Review of a minibinder against a fungal peptidylprolyl isomerase

A loop phenylalanine, with an arginine and a proline close by, marks this site on a peptidylprolyl isomerase from leotiomyceta. Every helix of the starting 73-residue minibinder touches it. All structures and binding outcomes here come from computation, not measurement.

Target sequence: MGVTKQLISPGNGTDKPKQGDTITMEYTGTLYDQNAPDNKGKQFDSSVGRGDFQTKIGVGQVIRGWDEGVLSADGGMTLGEKCRLTITGDYAYGSRGFPGLIPPNATLVFDVQLKGINSKMM

Starting binder: MRTVDELSNAEFAALIVRYYREEYGDAPDVEVLAEATLEELAAVIADIFERHHQPPPYDVFLDELQVLLDRLQ

Structure prediction before any mutation:
């Protein structure tokens, strides 16, 4: 229920985003598949090849699983950190999903890297 | 006046297609899609995203859809 974080590669251990910060993220989002390696099923979205994604964090500009996964899960991400966020549907796109991309109530898996906090880049 | 949460899934999908047509000019006319099924609308949305855009942040996107819905009601 909610968001679970699995560390892939550590960040610098010191620089953490705060609510309202603008973060720069690289991400790949897939549907959860319990039978797939790393539970990464069909990809529905990725910033790779398009440039890194910038958003304010902790303010509901992104799905709740990102806000909580970045700021709080396992003490929060630090600059440079790569992790895998597994996000239940109620923390993602809910019972409506996103037509054409994300089914109702889908659990999502995001591999993410925190590349920047405000003007500070990894 | 209805909120986005009160729409059927087919109405929600149609609103998304209309949003992209109004914002970018690169989606089928909603009038042509008036009797489209949810599956047909979902296929249109998937094609739009392959060509142009990944979804915007969810809460901001829902706010933008509500603004559009309010104009249509």
């Amino acid at each position: 229920m909610g968001v679970t974080k699995q560390l892939i590669s550590p960040g610098n251990g010191t620089d953490k985003p705060k609510q309202g910060d603008t973060i720069t993220m690289e991400y790949t989002g897939t549907l959860y598949d319990q039978n797939a390696p790393d539970n990464k099923g069909k990809q529905f979205d990725s910033s790779v090849g398009r440039g890194d994604f910038q958003t304010k964090i902790g303010v509901g500009q992104v799905i709740r699983g990102w806000d909580e996964g970045v700021l709080s899960a396992d003490g929060g991400m630090t600059l440079g950190e790569k992790c895998r966020l597994t996000i239940t549907g109620d923390y993602a796109y809910g019972s409506r999903g996103f037509p054409g991309l994300i089914p109702p109530n889908a659990t999502l898996v995001f591999d993410v890297q925190l590349k920047g906090i405000n003007s500070k880049m990894m | 006046m209805r909120t986005v949460d009160e729409l059927s899934n087919a109405e929600f999908a149609a609103l998304i297609v209309r949003y992209y047509r109004e914002e970018y000019g690169d989606a089928p006319d909603v009038e042509v899609l008036a009797e489209a099924t949810l599956e047909e609308l979902a296929a249109v949305i998937a094609d739009i995203f392959e060509r142009h855009h990944q979804p915007p942040p969810y809460d901001v996107f829902l706010d933008e859809l509500q603004v559009l819905l309010d104009r249509l009601q």

Each design edits the incumbent, the best binder so far, and is judged against it.

1. Asp5Met + Leu7Ile changes two binder loop residues whose backbones hydrogen-bond to target Arg96. Given these edits, the binder will likely bind far worse, and the incumbent stays. No reliable pose emerges. Since the old bonds come from the backbone, the new side chains may act by altering the loop's shape.

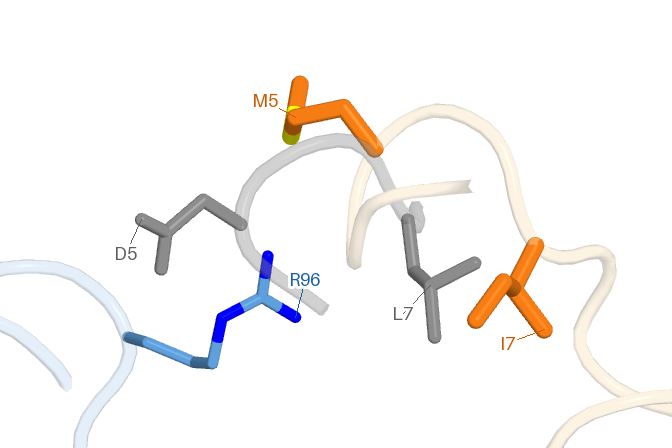
Asp5Met + Leu7Ile overlaid on the incumbent's pose near target Arg96, with old side chains gray, new ones orange and target residues blue. These views use one predicted model apiece and draw its polar contacts as dashes; the text counts only contacts that most of the models share.

2. Pro57Asn + Val60Ala replaces a loop proline resting on target Val62 and a helix 3 valine against target Gln61. Under these edits, the interface is predicted to weaken, so the pair is dropped. The binder cannot be placed with confidence, and the cost cannot be assigned to either edit.

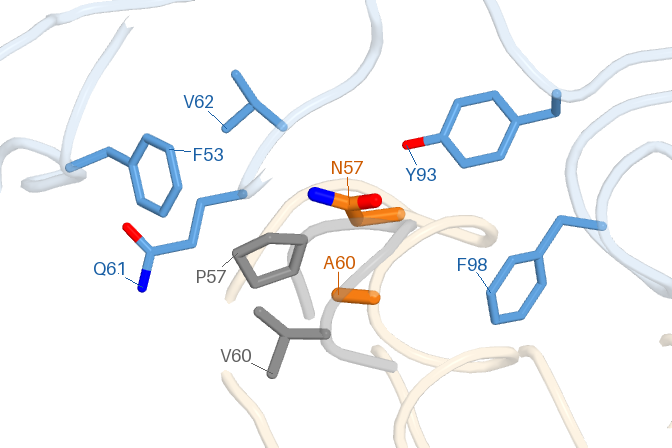
Pro57Asn + Val60Ala overlaid on the incumbent's pose near target Gln61 and Val62.

3. Phe12Glu + Tyr58Asn replaces a helix 1 ring touching target Arg96 and Pro99, and a helix 3 ring touching target Ile63 and Tyr93. The pair likely disfavors complex formation strongly and is set aside. The pose is uncertain; smaller polar groups probably cover these surfaces less well than aromatic rings.

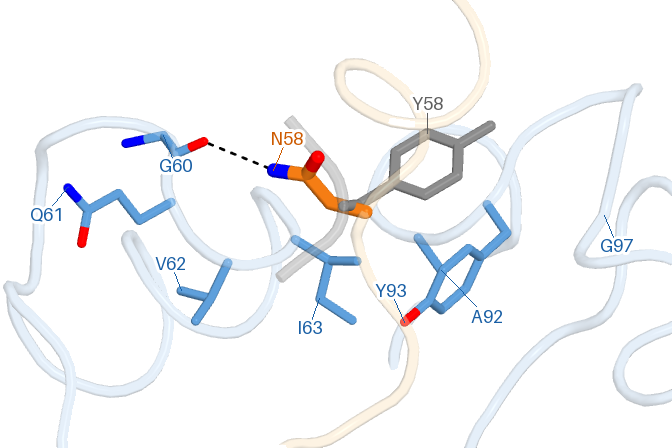
Tyr58Asn beside target Ile63, Tyr93 and Gly97.

4. Ala13Val enlarges a helix 1 residue lying against target Pro99. It makes for a far better predicted binder and becomes the incumbent. Val13 still meets Pro99, and the pose shifts: binder Asn9 and Leu38 reach that proline, and the Val4 backbone bonds to target Arg96. Binder Ile16 leaves Pro99, and Asp59 leaves target Gly60. Valine's extra methyl groups plausibly fit the proline ring more snugly.

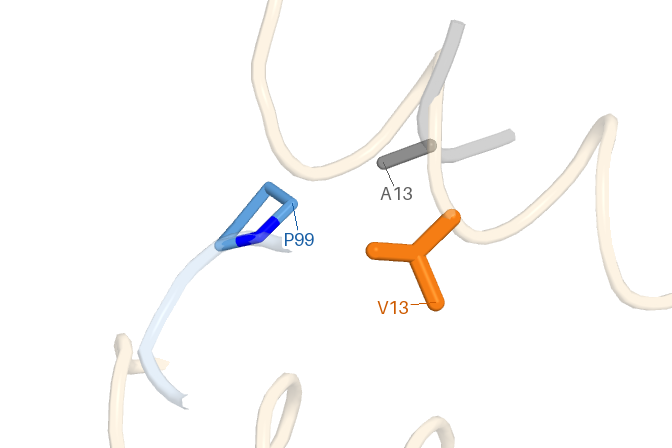
Ala13Val beside target Pro99.

5. Phe49Gln + Glu50Tyr alters helix 2, where the phenylalanine contacts target Phe44, Asp45, Phe98 and Leu101. Both backbones bond to target Arg50, with which the glutamate also forms a salt bridge. In silico, the pair should sharply lower affinity, and it is not kept. No dependable pose results. Losing the aromatic packing, the charge pair or both could be responsible.

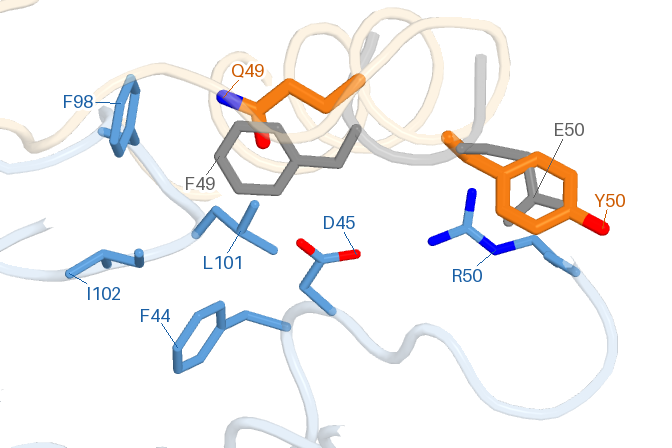
Phe49Gln + Glu50Tyr overlaid on the incumbent's pose near target Phe44, Arg50, Phe98 and Leu101.

6. Ala42Ile + Val60Asn changes a helix 2 alanine against target Gly100 and Leu101, and a valine that grazes target Gly60. With these edits, the binder is expected to bind far worse, so the incumbent holds. Its placement is unresolved. Isoleucine may crowd the target loop, though the asparagine could also contribute.

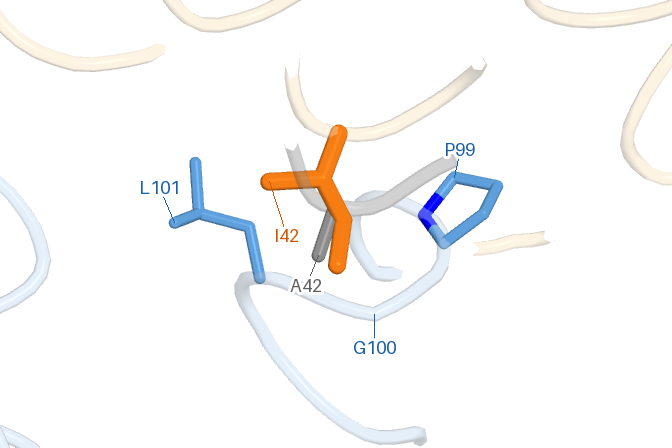
Ala42Ile beside target Pro99, Gly100 and Leu101.

7. Asn9Met + Ile16Met edits helix 1, where the asparagine hydrogen-bonds to target Arg96 and touches Pro99, and the isoleucine meets target Phe98. The modelled interface becomes much weaker, and both edits are discarded. The methionines keep the packing, but position 9 and the binder's Ser8 backbone lose their bonds to Arg96. That polar loss may explain part of the drop.

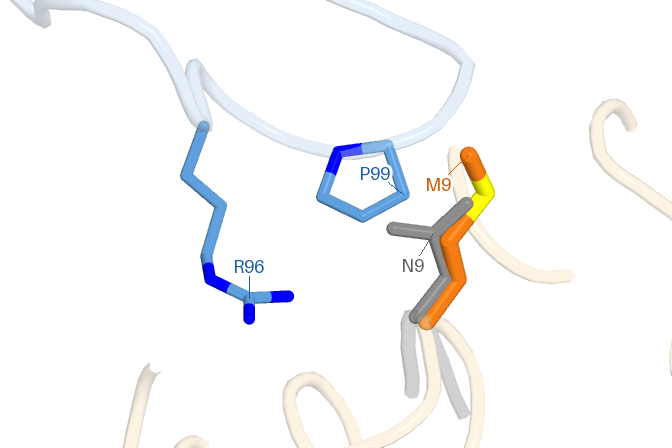
Asn9Met beside target Arg96 and Pro99.

8. Ala42Gly + Pro57Asn trims the alanine against target Gly100 and Leu101 and replaces the proline lying along target Gly60, Gln61 and Val62. The pair likely favors complex formation, and both edits carry forward. Gly42 forms a backbone-to-backbone hydrogen bond with target Pro99, while Asn57 bonds to the Gly60 backbone and touches Gln61. Binder Ala46 gains target Leu101, and binder Gln54 gains target Tyr27. Glycine may let helix 2 approach more closely, but neither edit is tested alone.

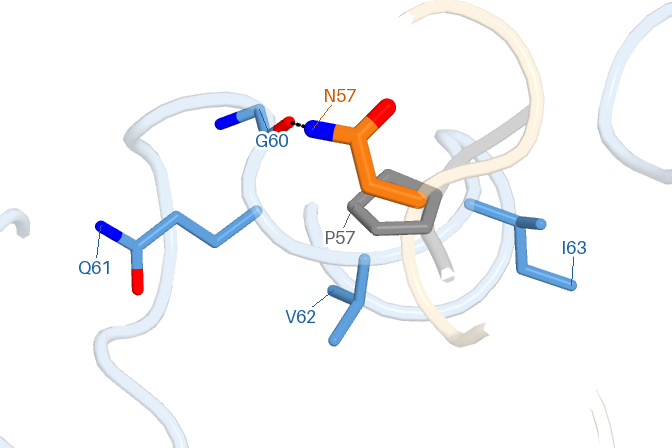
Pro57Asn beside target Gly60, Gln61, Val62 and Ile63.

9. Ile16Phe + Pro55Ala changes a helix 1 residue and a loop residue that both lean on target Phe98. This makes for a far worse predicted binder, and the incumbent remains. No convincing pose is found. The larger ring may crowd Phe98, or removing proline may loosen the binder loop.

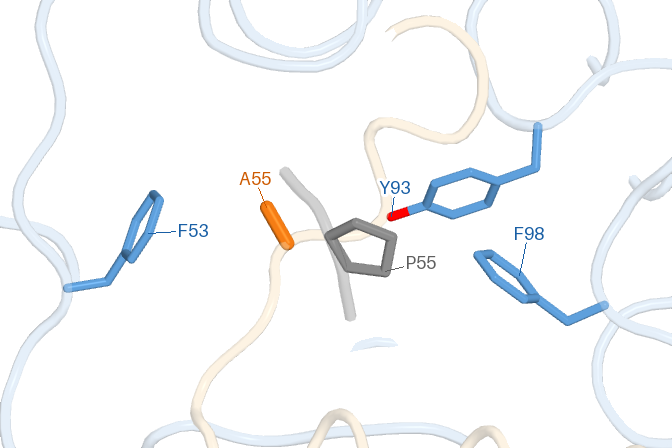
Pro55Ala overlaid on the incumbent's pose near target Phe53, Tyr93 and Phe98.

10. Asn9Asp + His53Asp replaces the asparagine at target Arg96 and Pro99, and a loop histidine that hydrogen-bonds to target Tyr27, Asp45 and Arg50. In silico, affinity should stay about the same, and the pair is not adopted. Asp9 forms a salt bridge with Arg96, and Asp53 with Arg50. These may only offset the loss of the histidine's bonds and of binder Gln54's contact with Tyr27.

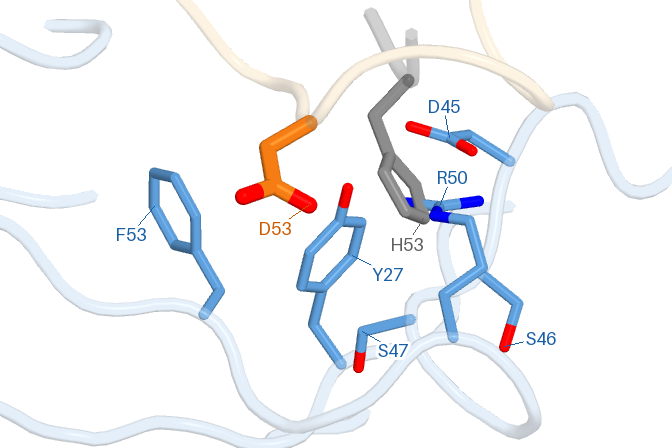
His53Asp among target Tyr27, Asp45, Arg50 and Phe53.

11. Phe12Tyr adds a hydroxyl to the ring against target Arg96 and Pro99. Given this edit, the binder will likely bind about as well as before, so phenylalanine stays. Tyr12 keeps the packing and bonds to the backbone of target Gly97. Binder Tyr58 loses its own bond there, and Asn57 loses target Gly60 and Gln61, suggesting an even trade.

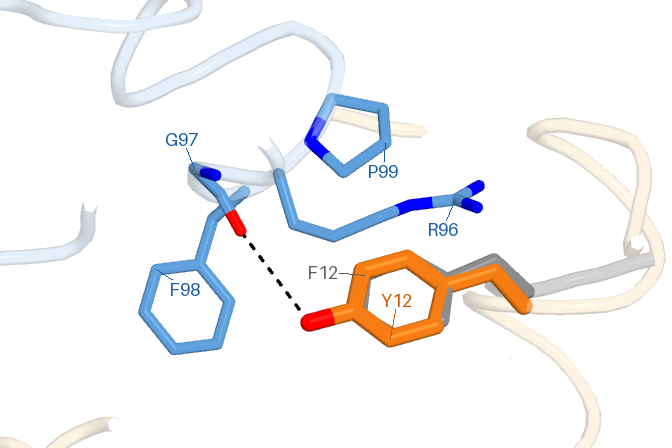
Phe12Tyr beside target Arg96, Gly97, Phe98 and Pro99.

12. Ser8Tyr + His53Tyr replaces a loop serine in light contact with target Arg96, and the histidine bonded to target Tyr27, Asp45 and Arg50. Under these edits, the computed interface becomes far weaker, and the incumbent stands. With no trustworthy pose, contacts cannot show which tyrosine is responsible.

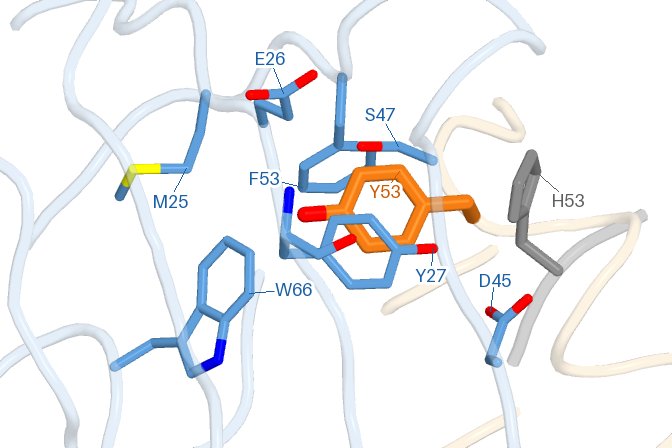
His53Tyr overlaid on the incumbent's pose near target Tyr27, Asp45, Phe53 and Trp66.

13. Val13Leu + Arg51Tyr changes the valine on target Pro99 and a helix 2 arginine that brushes target Arg50. The pair likely disfavors complex formation and is dropped. Neither new residue holds a lasting target contact, and binder Gly42 and Asn57 lose their hydrogen bonds to the target. Leucine may fit poorly where valine sits well, although the tyrosine's share is unknown.

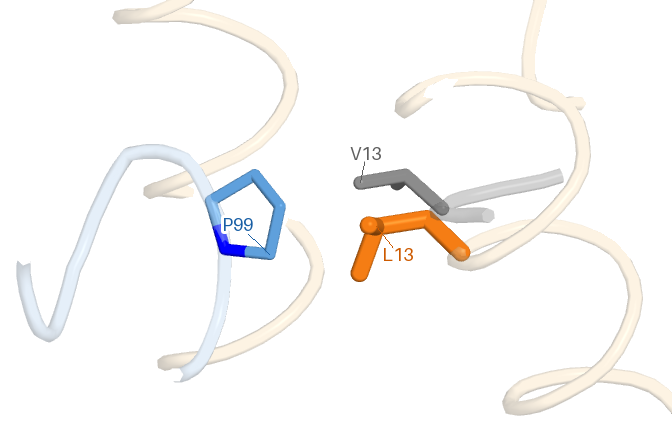
Val13Leu beside target Pro99.

14. Asn9Tyr puts a large ring in place of the asparagine that bonds to target Arg96 and touches Pro99. It makes for a much worse binder in the prediction and is not kept. The binder takes a different pose, with Tyr9 against target Phe98, Gly100 and Leu101. Alongside the methionine and aspartate designs, this suggests that a compact polar group suits the space by Arg96.

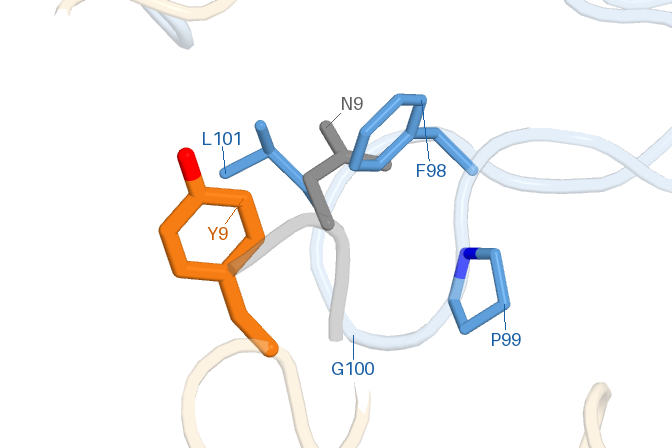
Asn9Tyr near target Phe98, Gly100 and Leu101, with the incumbent overlaid on the new pose.

15. His53Tyr + Pro56Arg replaces the histidine at target Tyr27, Asp45 and Arg50, and a loop proline that touches target Phe53 and pairs backbones with target Ile63. In silico, these edits should greatly raise affinity, and this design becomes the incumbent. Tyr53 lies against target Tyr27, Ser47, Arg50 and Phe53 and bonds to the backbones of Arg50 and Gly51. Arg56 only skims the target. Binder Phe49 gains target Ile102, while binder Pro55 trades target Phe98 for Tyr27. Removing Pro56 may let the loop seat the tyrosine, so design 12 could reflect either Ser8Tyr or the retained proline.

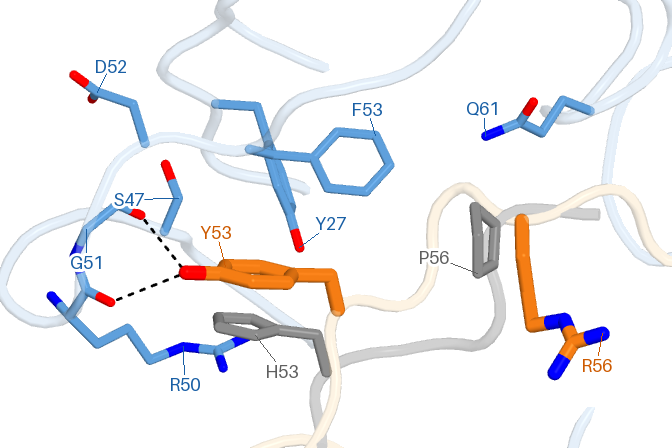
His53Tyr + Pro56Arg among target Tyr27, Arg50, Gly51, Phe53 and Gln61.

16. Glu50Leu + Asn57His changes a glutamate now only marginally touching target Arg50, and the asparagine bonded to the backbones of target Gly60, Gln61 and Val62. With these edits, the binder is expected to bind far worse, and the incumbent stays. Leu50 reaches target Phe98 and Leu101, while binder Phe49 loses target Phe44 and Ile102. His57 keeps the Gln61 bond but not the others. Displacement of Phe49 and the lost bonds may both contribute.

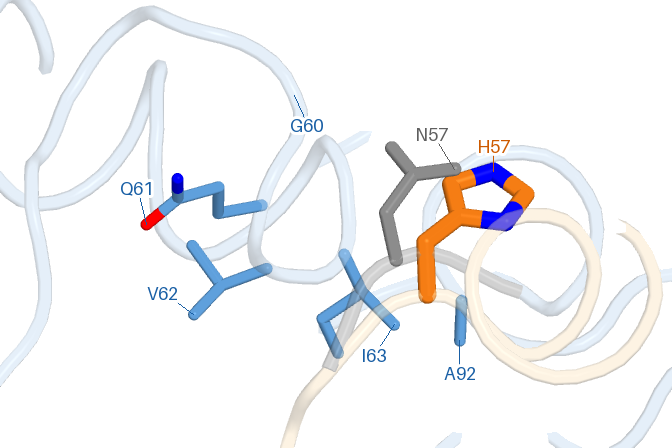
Asn57His beside target Gly60, Gln61, Val62 and Ile63.

The best binder is design 15, carrying Ala13Val + Ala42Gly + His53Tyr + Pro56Arg + Pro57Asn. It is predicted to bind far better than the start, and its interface is modelled with confidence.

Final binder: MRTVDELSNAEFVALIVRYYREEYGDAPDVEVLAEATLEELGAVIADIFERHYQPRNYDVFLDELQVLLDRLQ

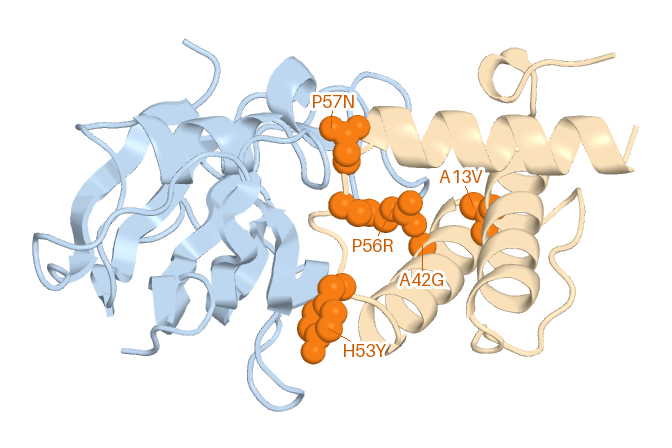
The final complex, with the target pale blue, the binder pale orange and side chains that differ from the start as orange spheres.

The predictions favor a close hydrophobic fit around target Phe98, Pro99 and Leu101. On the binder, that means an aromatic ring at 12, valine at 13, isoleucine at 16 and 45, and phenylalanine at 49, with glycine at 42 beside the target backbone. Only Ala13Val shows a gain in isolation. Target Arg96 is held by the backbone of binder residues 4, 7 and 8, and a compact polar residue is favored nearby at 9.

Across the site, the predictions favor binder Tyr53 together with Arg56, Pro55 against target Tyr27, Phe53 and Trp66, Asn57 along the target backbone from Gly60 to Val62, and binder Tyr58 against target Tyr93 and Phe98. Extra salt bridges to the target arginines bring no evident benefit. Mostly on the evidence of paired edits, the predictions argue against bulk at binder positions 9 and 42, and against trading the rings at 12, 49 and 58 for smaller polar side chains.